The target is a CBS domain-containing protein from Gammaproteobacteria.

Target sequence: MLKSMLVADYMSRRVITLSPDLSVHEAIRVLLENQISGAPVVNESGELQGMFSESDCLKGALEASYHDTGIGPVSEYMTVDLQTVSGQTSILDAAEIFLADHRRRLPVVEEGKLIGQISRRDLLRAMDDFNRSQS

Starting binder sequence: NAEYYRRRLRRVRRRQGLPKRKLERILRKLEAMGFSPEVQFAITVLFIAAAPPGLDNSEIMDELERKIEEALAQ

In silico complex, binder last:
Amino acid sequence: MLKSMLVADYMSRRVITLSPDLSVHEAIRVLLENQISGAPVVNESGELQGMFSESDCLKGALEASYHDTGIGPVSEYMTVDLQTVSGQTSILDAAEIFLADHRRRLPVVEEGKLIGQISRRDLLRAMDDFNRSQS
Amino acid sequence: NAEYYRRRLRRVRRRQGLPKRKLERILRKLEAMGFSPEVQFAITVLFIAAAPPGLDNSEIMDELERKIEEALAQ
């Protein structure tokens, strides 16, 4: 029942990502244009390197403005100590991890490569499906 | 495994700082509705995880209890 509801069944597969070499200024543009608060950072091989969030944006913008030296890359400001899950993780296990990570984004990774992301909206769909299964 | 899910829920309560009395009240209501500890855990965790940003856990627990009470009133 709950073990048959998998991350792969609910995750968003189309994920806005950033290159580690992308400048913070350009990363901010990407976040604003796509109306998102953060994005995974992946290398050219698709391997997850970190997450770049709204707080990282603020920190990066302040550093760039203060130094007036050009904007450093996302890799200097991103969060690298990440909780991730696989597509085969149960949605309930993923939700518990999501809670522990202060309800942000939960990257879905297979063999180091980003394959998707779990957001609050995905968990809403899972909750709705679970409730219908209990009728 | 009933004890497994009860233990997991206690861990979540401690880690997330969920109001103990509110959670116990909610779990008693879910138990009375015939839900297993696994289902009680799933309802609680999924509801909190899916809640809009900006609500504190006490407010989220109040909303969960309200929804349970609506279901019981039917």

Nothing here is measured in a laboratory: every structure is predicted, and the effect of every swap is judged by calculation.

The first design combines F41I and A49L in helix 3 of the binder. The parent, meaning the best design so far, is at this point the starting sequence, which has no reliable placement on the target and hence no contacts to assign. The pair scores below it. Trading a ring for a branched chain and enlarging an alanine leave the placement unresolved.

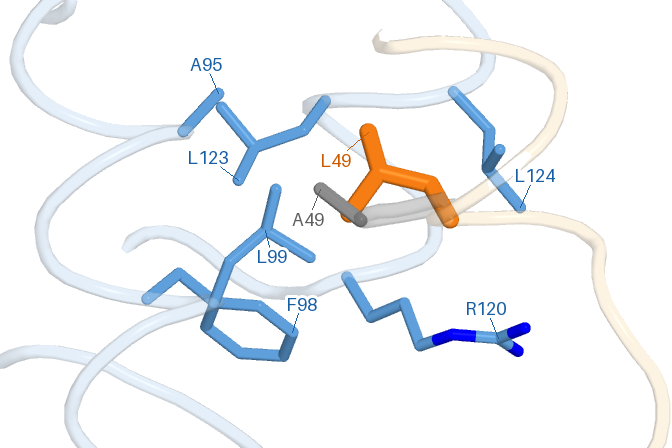
Binder swap A49L near target A95, F98 and L99, with the old side chain gray, the new one orange and target residues blue. Each close-up shows one of several predicted models, with close polar atoms joined by dashes; the text counts only contacts that most of the models share.

L46I moves the branch point of a helix 3 side chain that has no known target partner. The calculation disfavors it. Isoleucine generally suits a helix less well than leucine, but with both complexes uncertain, the cause remains open.

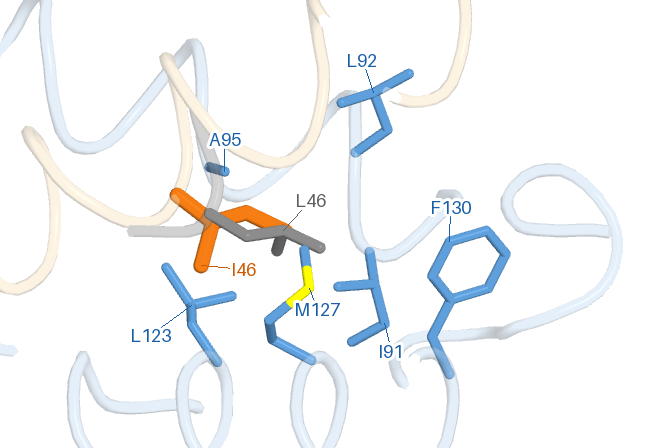
L46I near target L92, M127 and F130.

A51K puts a long, positive side chain in the loop after helix 3, where the alanine has no assignable contacts. This design scores below the parent, and the lysine finds no dependable partner.

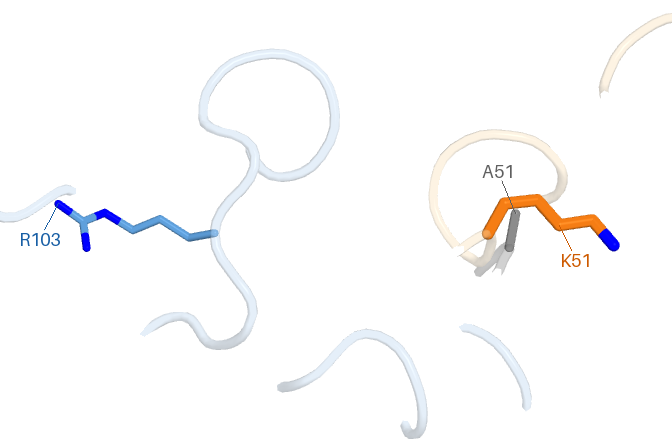
A51K beside target R103.

F47M in helix 3 comes with I60R in helix 4, neither original residue having a defined place against the target. Together they are predicted to weaken binding. The complex is still uncertain, and the loss of a ring cannot be separated from the gain of a charge.

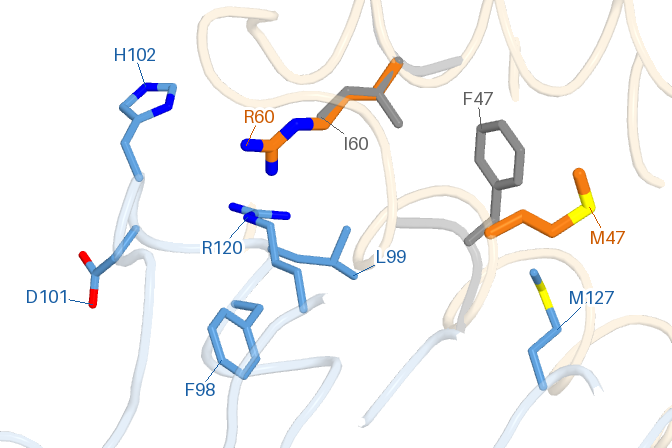
I60R and F47M near target F98, L99, R120 and M127, with the old binder overlaid on the new pose.

Y5P replaces a helix 1 tyrosine whose contacts are likewise unknown. It is disfavored by the calculation. Proline lacks a backbone NH and may disturb the helix, though no trustworthy complex is available to support that reading.

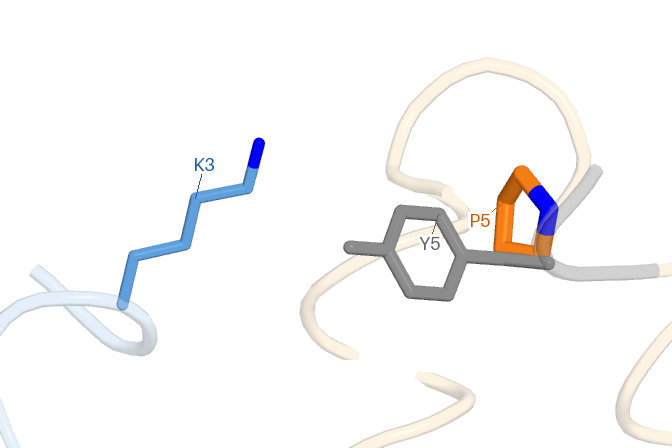
Y5P near target K3.

P52L exchanges a rigid loop residue, with no established partner, for a more flexible hydrophobic one. The design scores below the parent. Its position on the target stays ambiguous, so contacts offer no explanation.

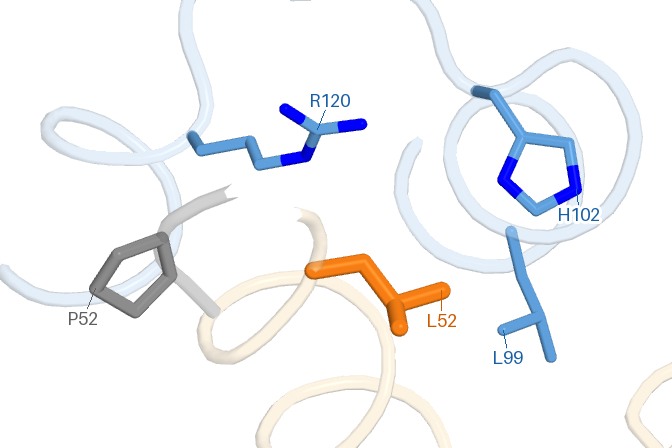
P52L near target L99, H102 and R120, with the old binder overlaid on the new pose.

L46E and A49G alter two helix 3 residues whose partners are undetermined. The calculation disfavors the combination, which again lacks a credible placement. Either the added charge or the helix-loosening glycine could be responsible.

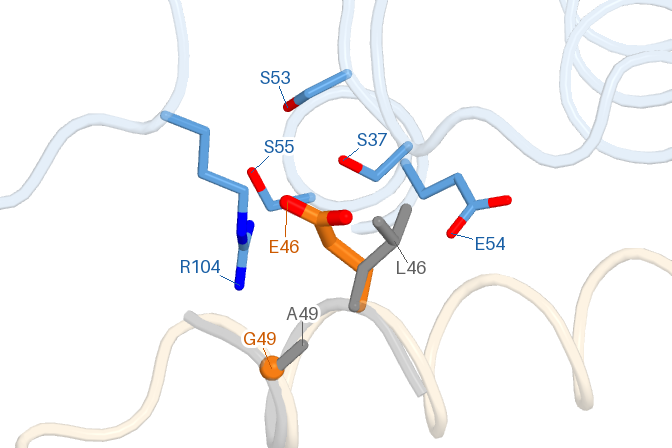
L46E and A49G near target S53, E54, S55 and R104, with the old binder overlaid on the new pose.

I48V removes a single methylene from helix 3, at another position with no assignable contacts. The design scores far above the parent and takes its place. A well-defined complex now appears, in which V48 rests against target L99 and its backbone hydrogen bonds to target R103. Valine keeps the branched, nonpolar character of isoleucine, and its shorter reach may let the helix settle closer, although the contacts alone do not explain so large an effect.

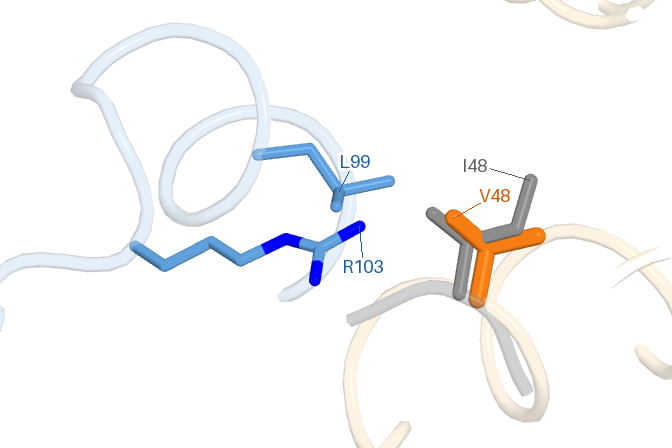
I48V with target L99 and R103.

R15A and A51W shrink one side chain and enlarge another. In the parent, R15 in helix 1 grazes target A100, and A51 lies just within reach of target R103 and R120. The pair is predicted to weaken binding greatly, and the defined placement is lost. Tryptophan may crowd the two arginines, or R15 may matter more than its light contact suggests.

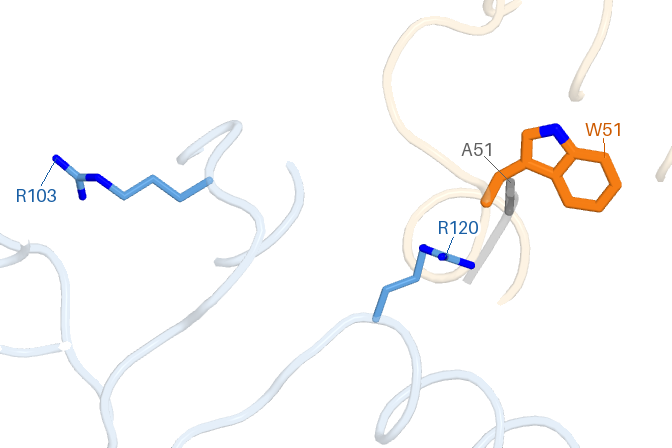
A51W with target R103 and R120.

A42V adds two methyl groups to a helix 3 alanine nestled among target L2, L92 and F130. It scores far below the parent, with no reliable complex remaining. These neighbors are hydrophobic, so the likely difficulty is shape: there seems to be room for a methyl group but not for a branched side chain.

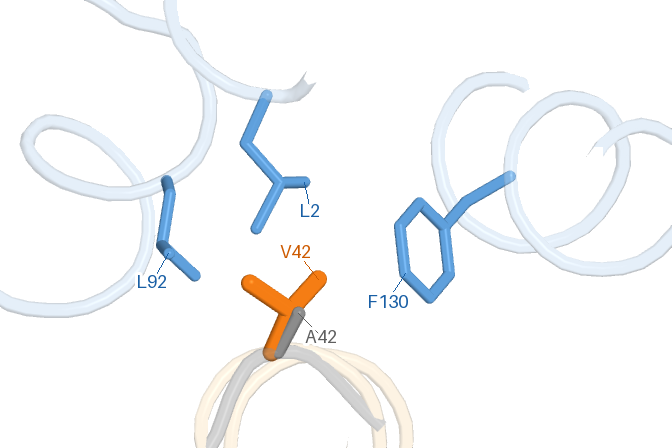
A42V among target L2, L92 and F130, overlaid on the parent's pose.

The next design pairs A42V with R15E, reversing the charge of the residue that brushes target A100 while again enlarging the one facing target L2, L92 and F130. The calculation strongly disfavors it, and the placement becomes uncertain. Since A42V alone does the same, little can be inferred about R15E except that it brings no rescue.

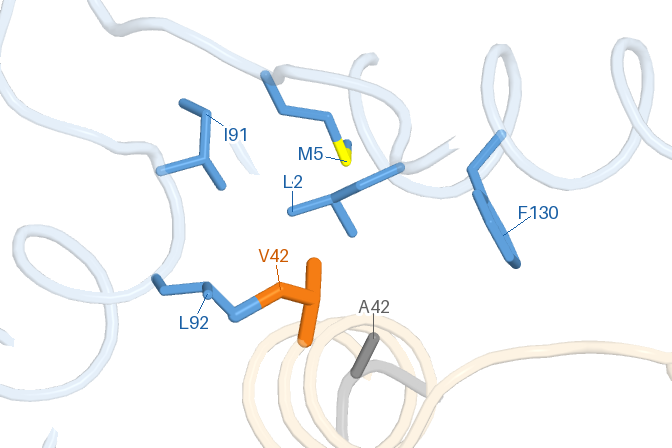
A42V near target L2, M5, I91, L92 and F130.

A50E introduces an acid at the end of helix 3. The alanine lies against target L123, L124 and M127, and its backbone hydrogen bonds to target R120. The design scores far below the parent and has no dependable pose. Although glutamate might in principle pair with R120, it would probably have to push a bulky, charged group into a close hydrophobic contact.

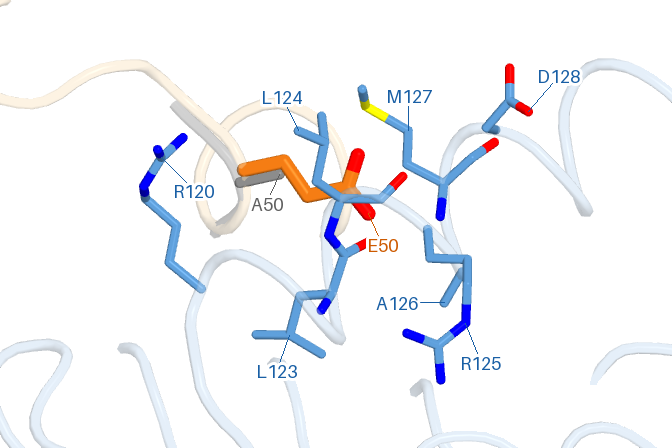
A50E near target R120, L123, L124 and M127, overlaid on the parent's pose.

I43T places a smaller, partly polar side chain in helix 3, where isoleucine leans on target F130. The swap is favored by the calculation and is carried forward. T43 makes only glancing contact with F130, so added packing at this position does not account for the gain. Less bulk may allow neighboring residues to fit the ring better.

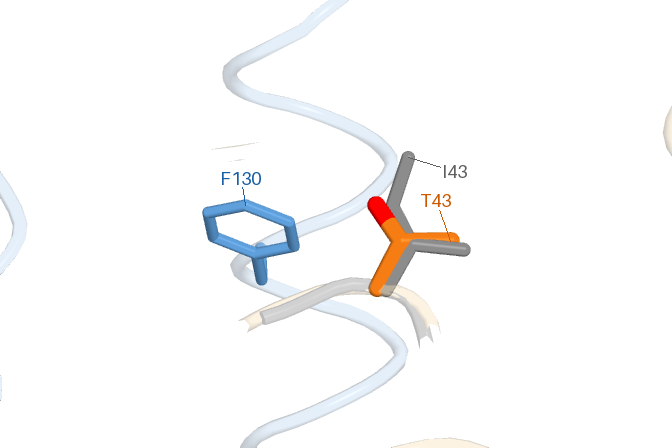
I43T beside target F130.

Q16E and E38F are made together. Q16, in helix 1, touches target L99 and hydrogen bonds to its backbone, while E38, in helix 3, lies against target L2. The design scores above the parent and succeeds it. E16 keeps the packing against L99 without that hydrogen bond, and F38 reaches both L2 and L92 of the target. Elsewhere, binder R15 gains a salt bridge to target E96, and binder A49 shifts from target L99 to A95. An aromatic ring plausibly suits two leucines better than a carboxylate does, but neither swap is tested alone.

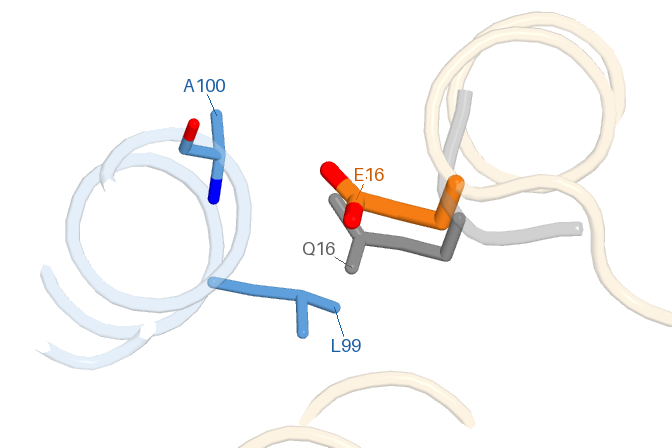
Q16E with target L99 and A100.

L46K and A51Q replace a leucine seated against target M127 and F130 and the loop alanine that skirts target R103 and R120. They are predicted to weaken binding sharply, and the complex is no longer well defined. Burying a lysine among nonpolar groups is a plausible cost, consistent with the earlier loss for a design containing L46E. However, every design that enlarges A51 has also scored below its parent, so both swaps may contribute.

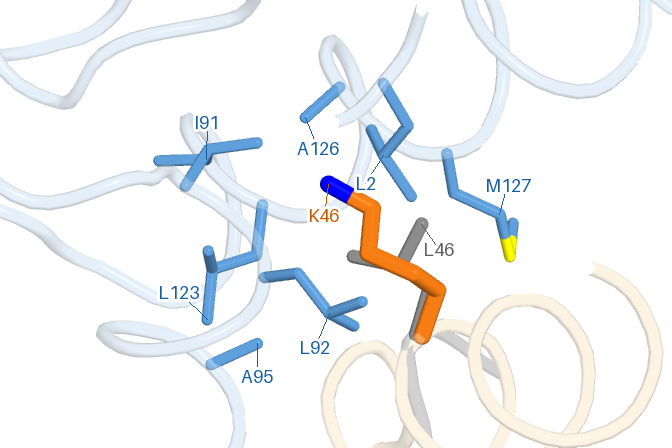
L46K near target L92, L123 and M127, overlaid on the parent's pose.

F35R and A71K add two positive charges. F35, in the loop before helix 3, only brushes target Q134, and A71 in helix 4 has no consistent target contact. The calculation favors this design, which becomes the parent. R35 lies along Q134 and hydrogen bonds to its backbone, while K71 lightly touches target N131, Q134 and S135. Binder A49 regains target L99, and binder A50 loses target L123. Long, polar side chains seem suited to this polar end of the target helix, where exposed backbone carbonyls can accept hydrogen bonds, though the credit belongs to the pair.

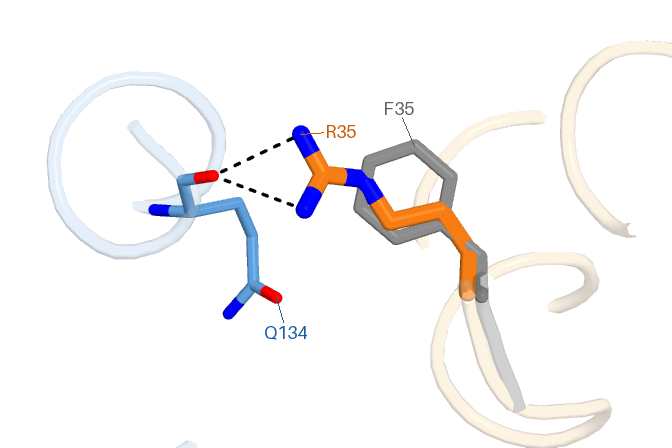
F35R with target Q134.

F47H substitutes a smaller, more polar ring for the helix 3 phenylalanine that rests on target M127. It scores far below the parent, leaving no credible placement. Methionine packs well against a nonpolar ring, and histidine may be a poor substitute. The earlier design containing F47M is compatible with a preference for phenylalanine, but is weak evidence given its second swap and uncertain pose.

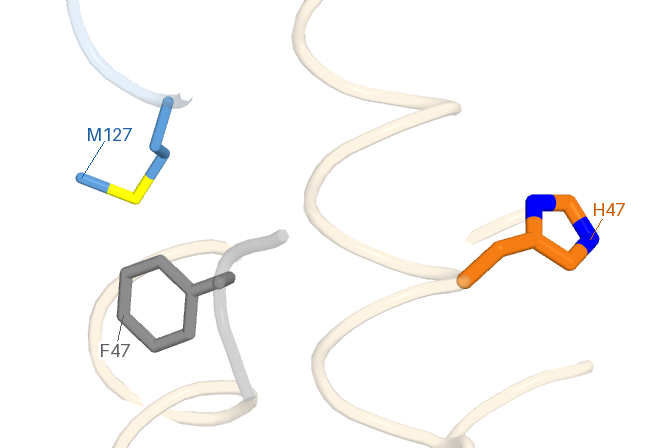
F47H beside target M127, overlaid on the parent's pose.

R11K retains the charge of a helix 1 residue that forms a salt bridge with target E96. The calculation heavily disfavors it, and the binder loses its defined position. Charge alone appears insufficient: arginine reaches farther than lysine, and its flat guanidinium group can engage both oxygens of a carboxylate.

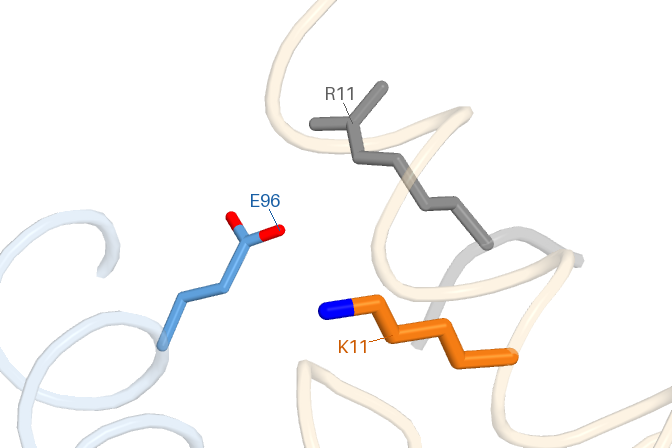
R11K beside target E96, overlaid on the parent's pose.

E16D and A50N shorten one side chain and lengthen another. In this parent, E16 lies against target L99 and hydrogen bonds to the backbone of target A100, while A50 touches target L124 and keeps its backbone bond to R120. The design scores far below the parent and yields no reliable complex. Aspartate may fall short of its partners, and asparagine may be too large and polar for position 50, as glutamate seems to be. The two effects cannot be separated.

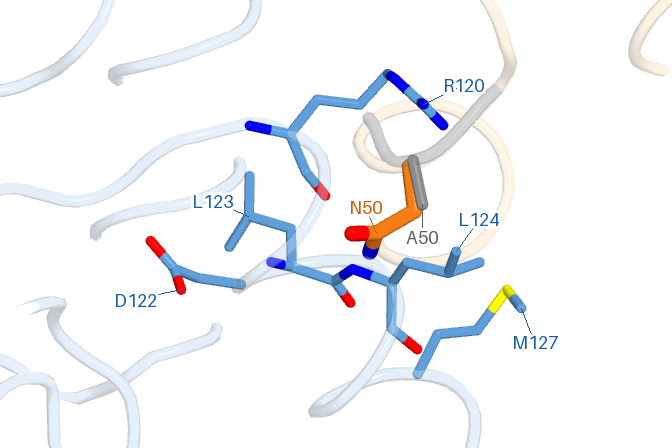
A50N near target R120, L123, L124 and M127, overlaid on the parent's pose.

The best design overall carries Q16E, F35R, E38F, I43T, I48V and A71K. It scores far above the starting binder, and its interface is predicted with confidence.

Final binder sequence: NAEYYRRRLRRVRRREGLPKRKLERILRKLEAMGRSPFVQFATTVLFVAAAPPGLDNSEIMDELERKIEEKLAQ

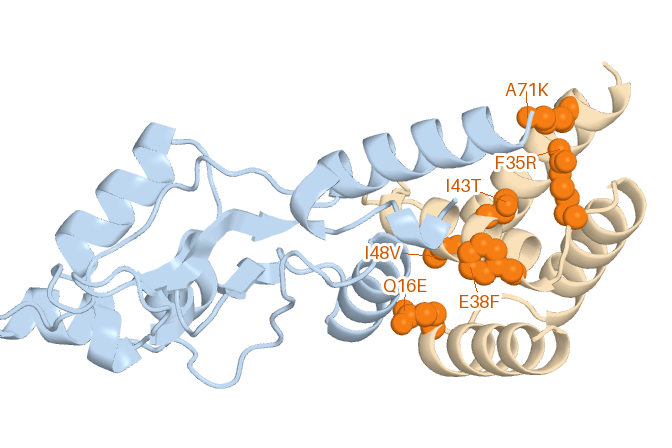
The final complex, with the target pale blue, the binder pale orange and the side chains that differ from the start as orange spheres.

For this target, the predictions favor a closely fitted, largely nonpolar helix bordered by polar contacts. On binder helix 3, F38 covers target L2 and L92, V39 meets F130 and Q134, V45 meets A95 and E96, and L46 and F47 share M127, with L46 also reaching L92 and F130. Small residues complete this face: A42 against target L92 and F130, V48 against L99, A49 against A95 and L99, and A50 against L124. The backbones of V48 and A50 hydrogen bond to target R103 and R120, respectively, and binder P53 also rests on R120. At position 43, threonine is preferred to isoleucine.

Around this core, the modelled interface relies on long, charged side chains. Binder R8 pairs with target D93 and E96, and R11 with E96, which binder V12 also touches. Binder R15 and E16 hold the edge at target A100 and L99, and R35 engages target Q134. The calculation argues against extra bulk at binder positions 42, 48 and 50 and against histidine at 47 or lysine at 11. With less certainty, it also disfavors a charge at 46 and anything larger than alanine at 51.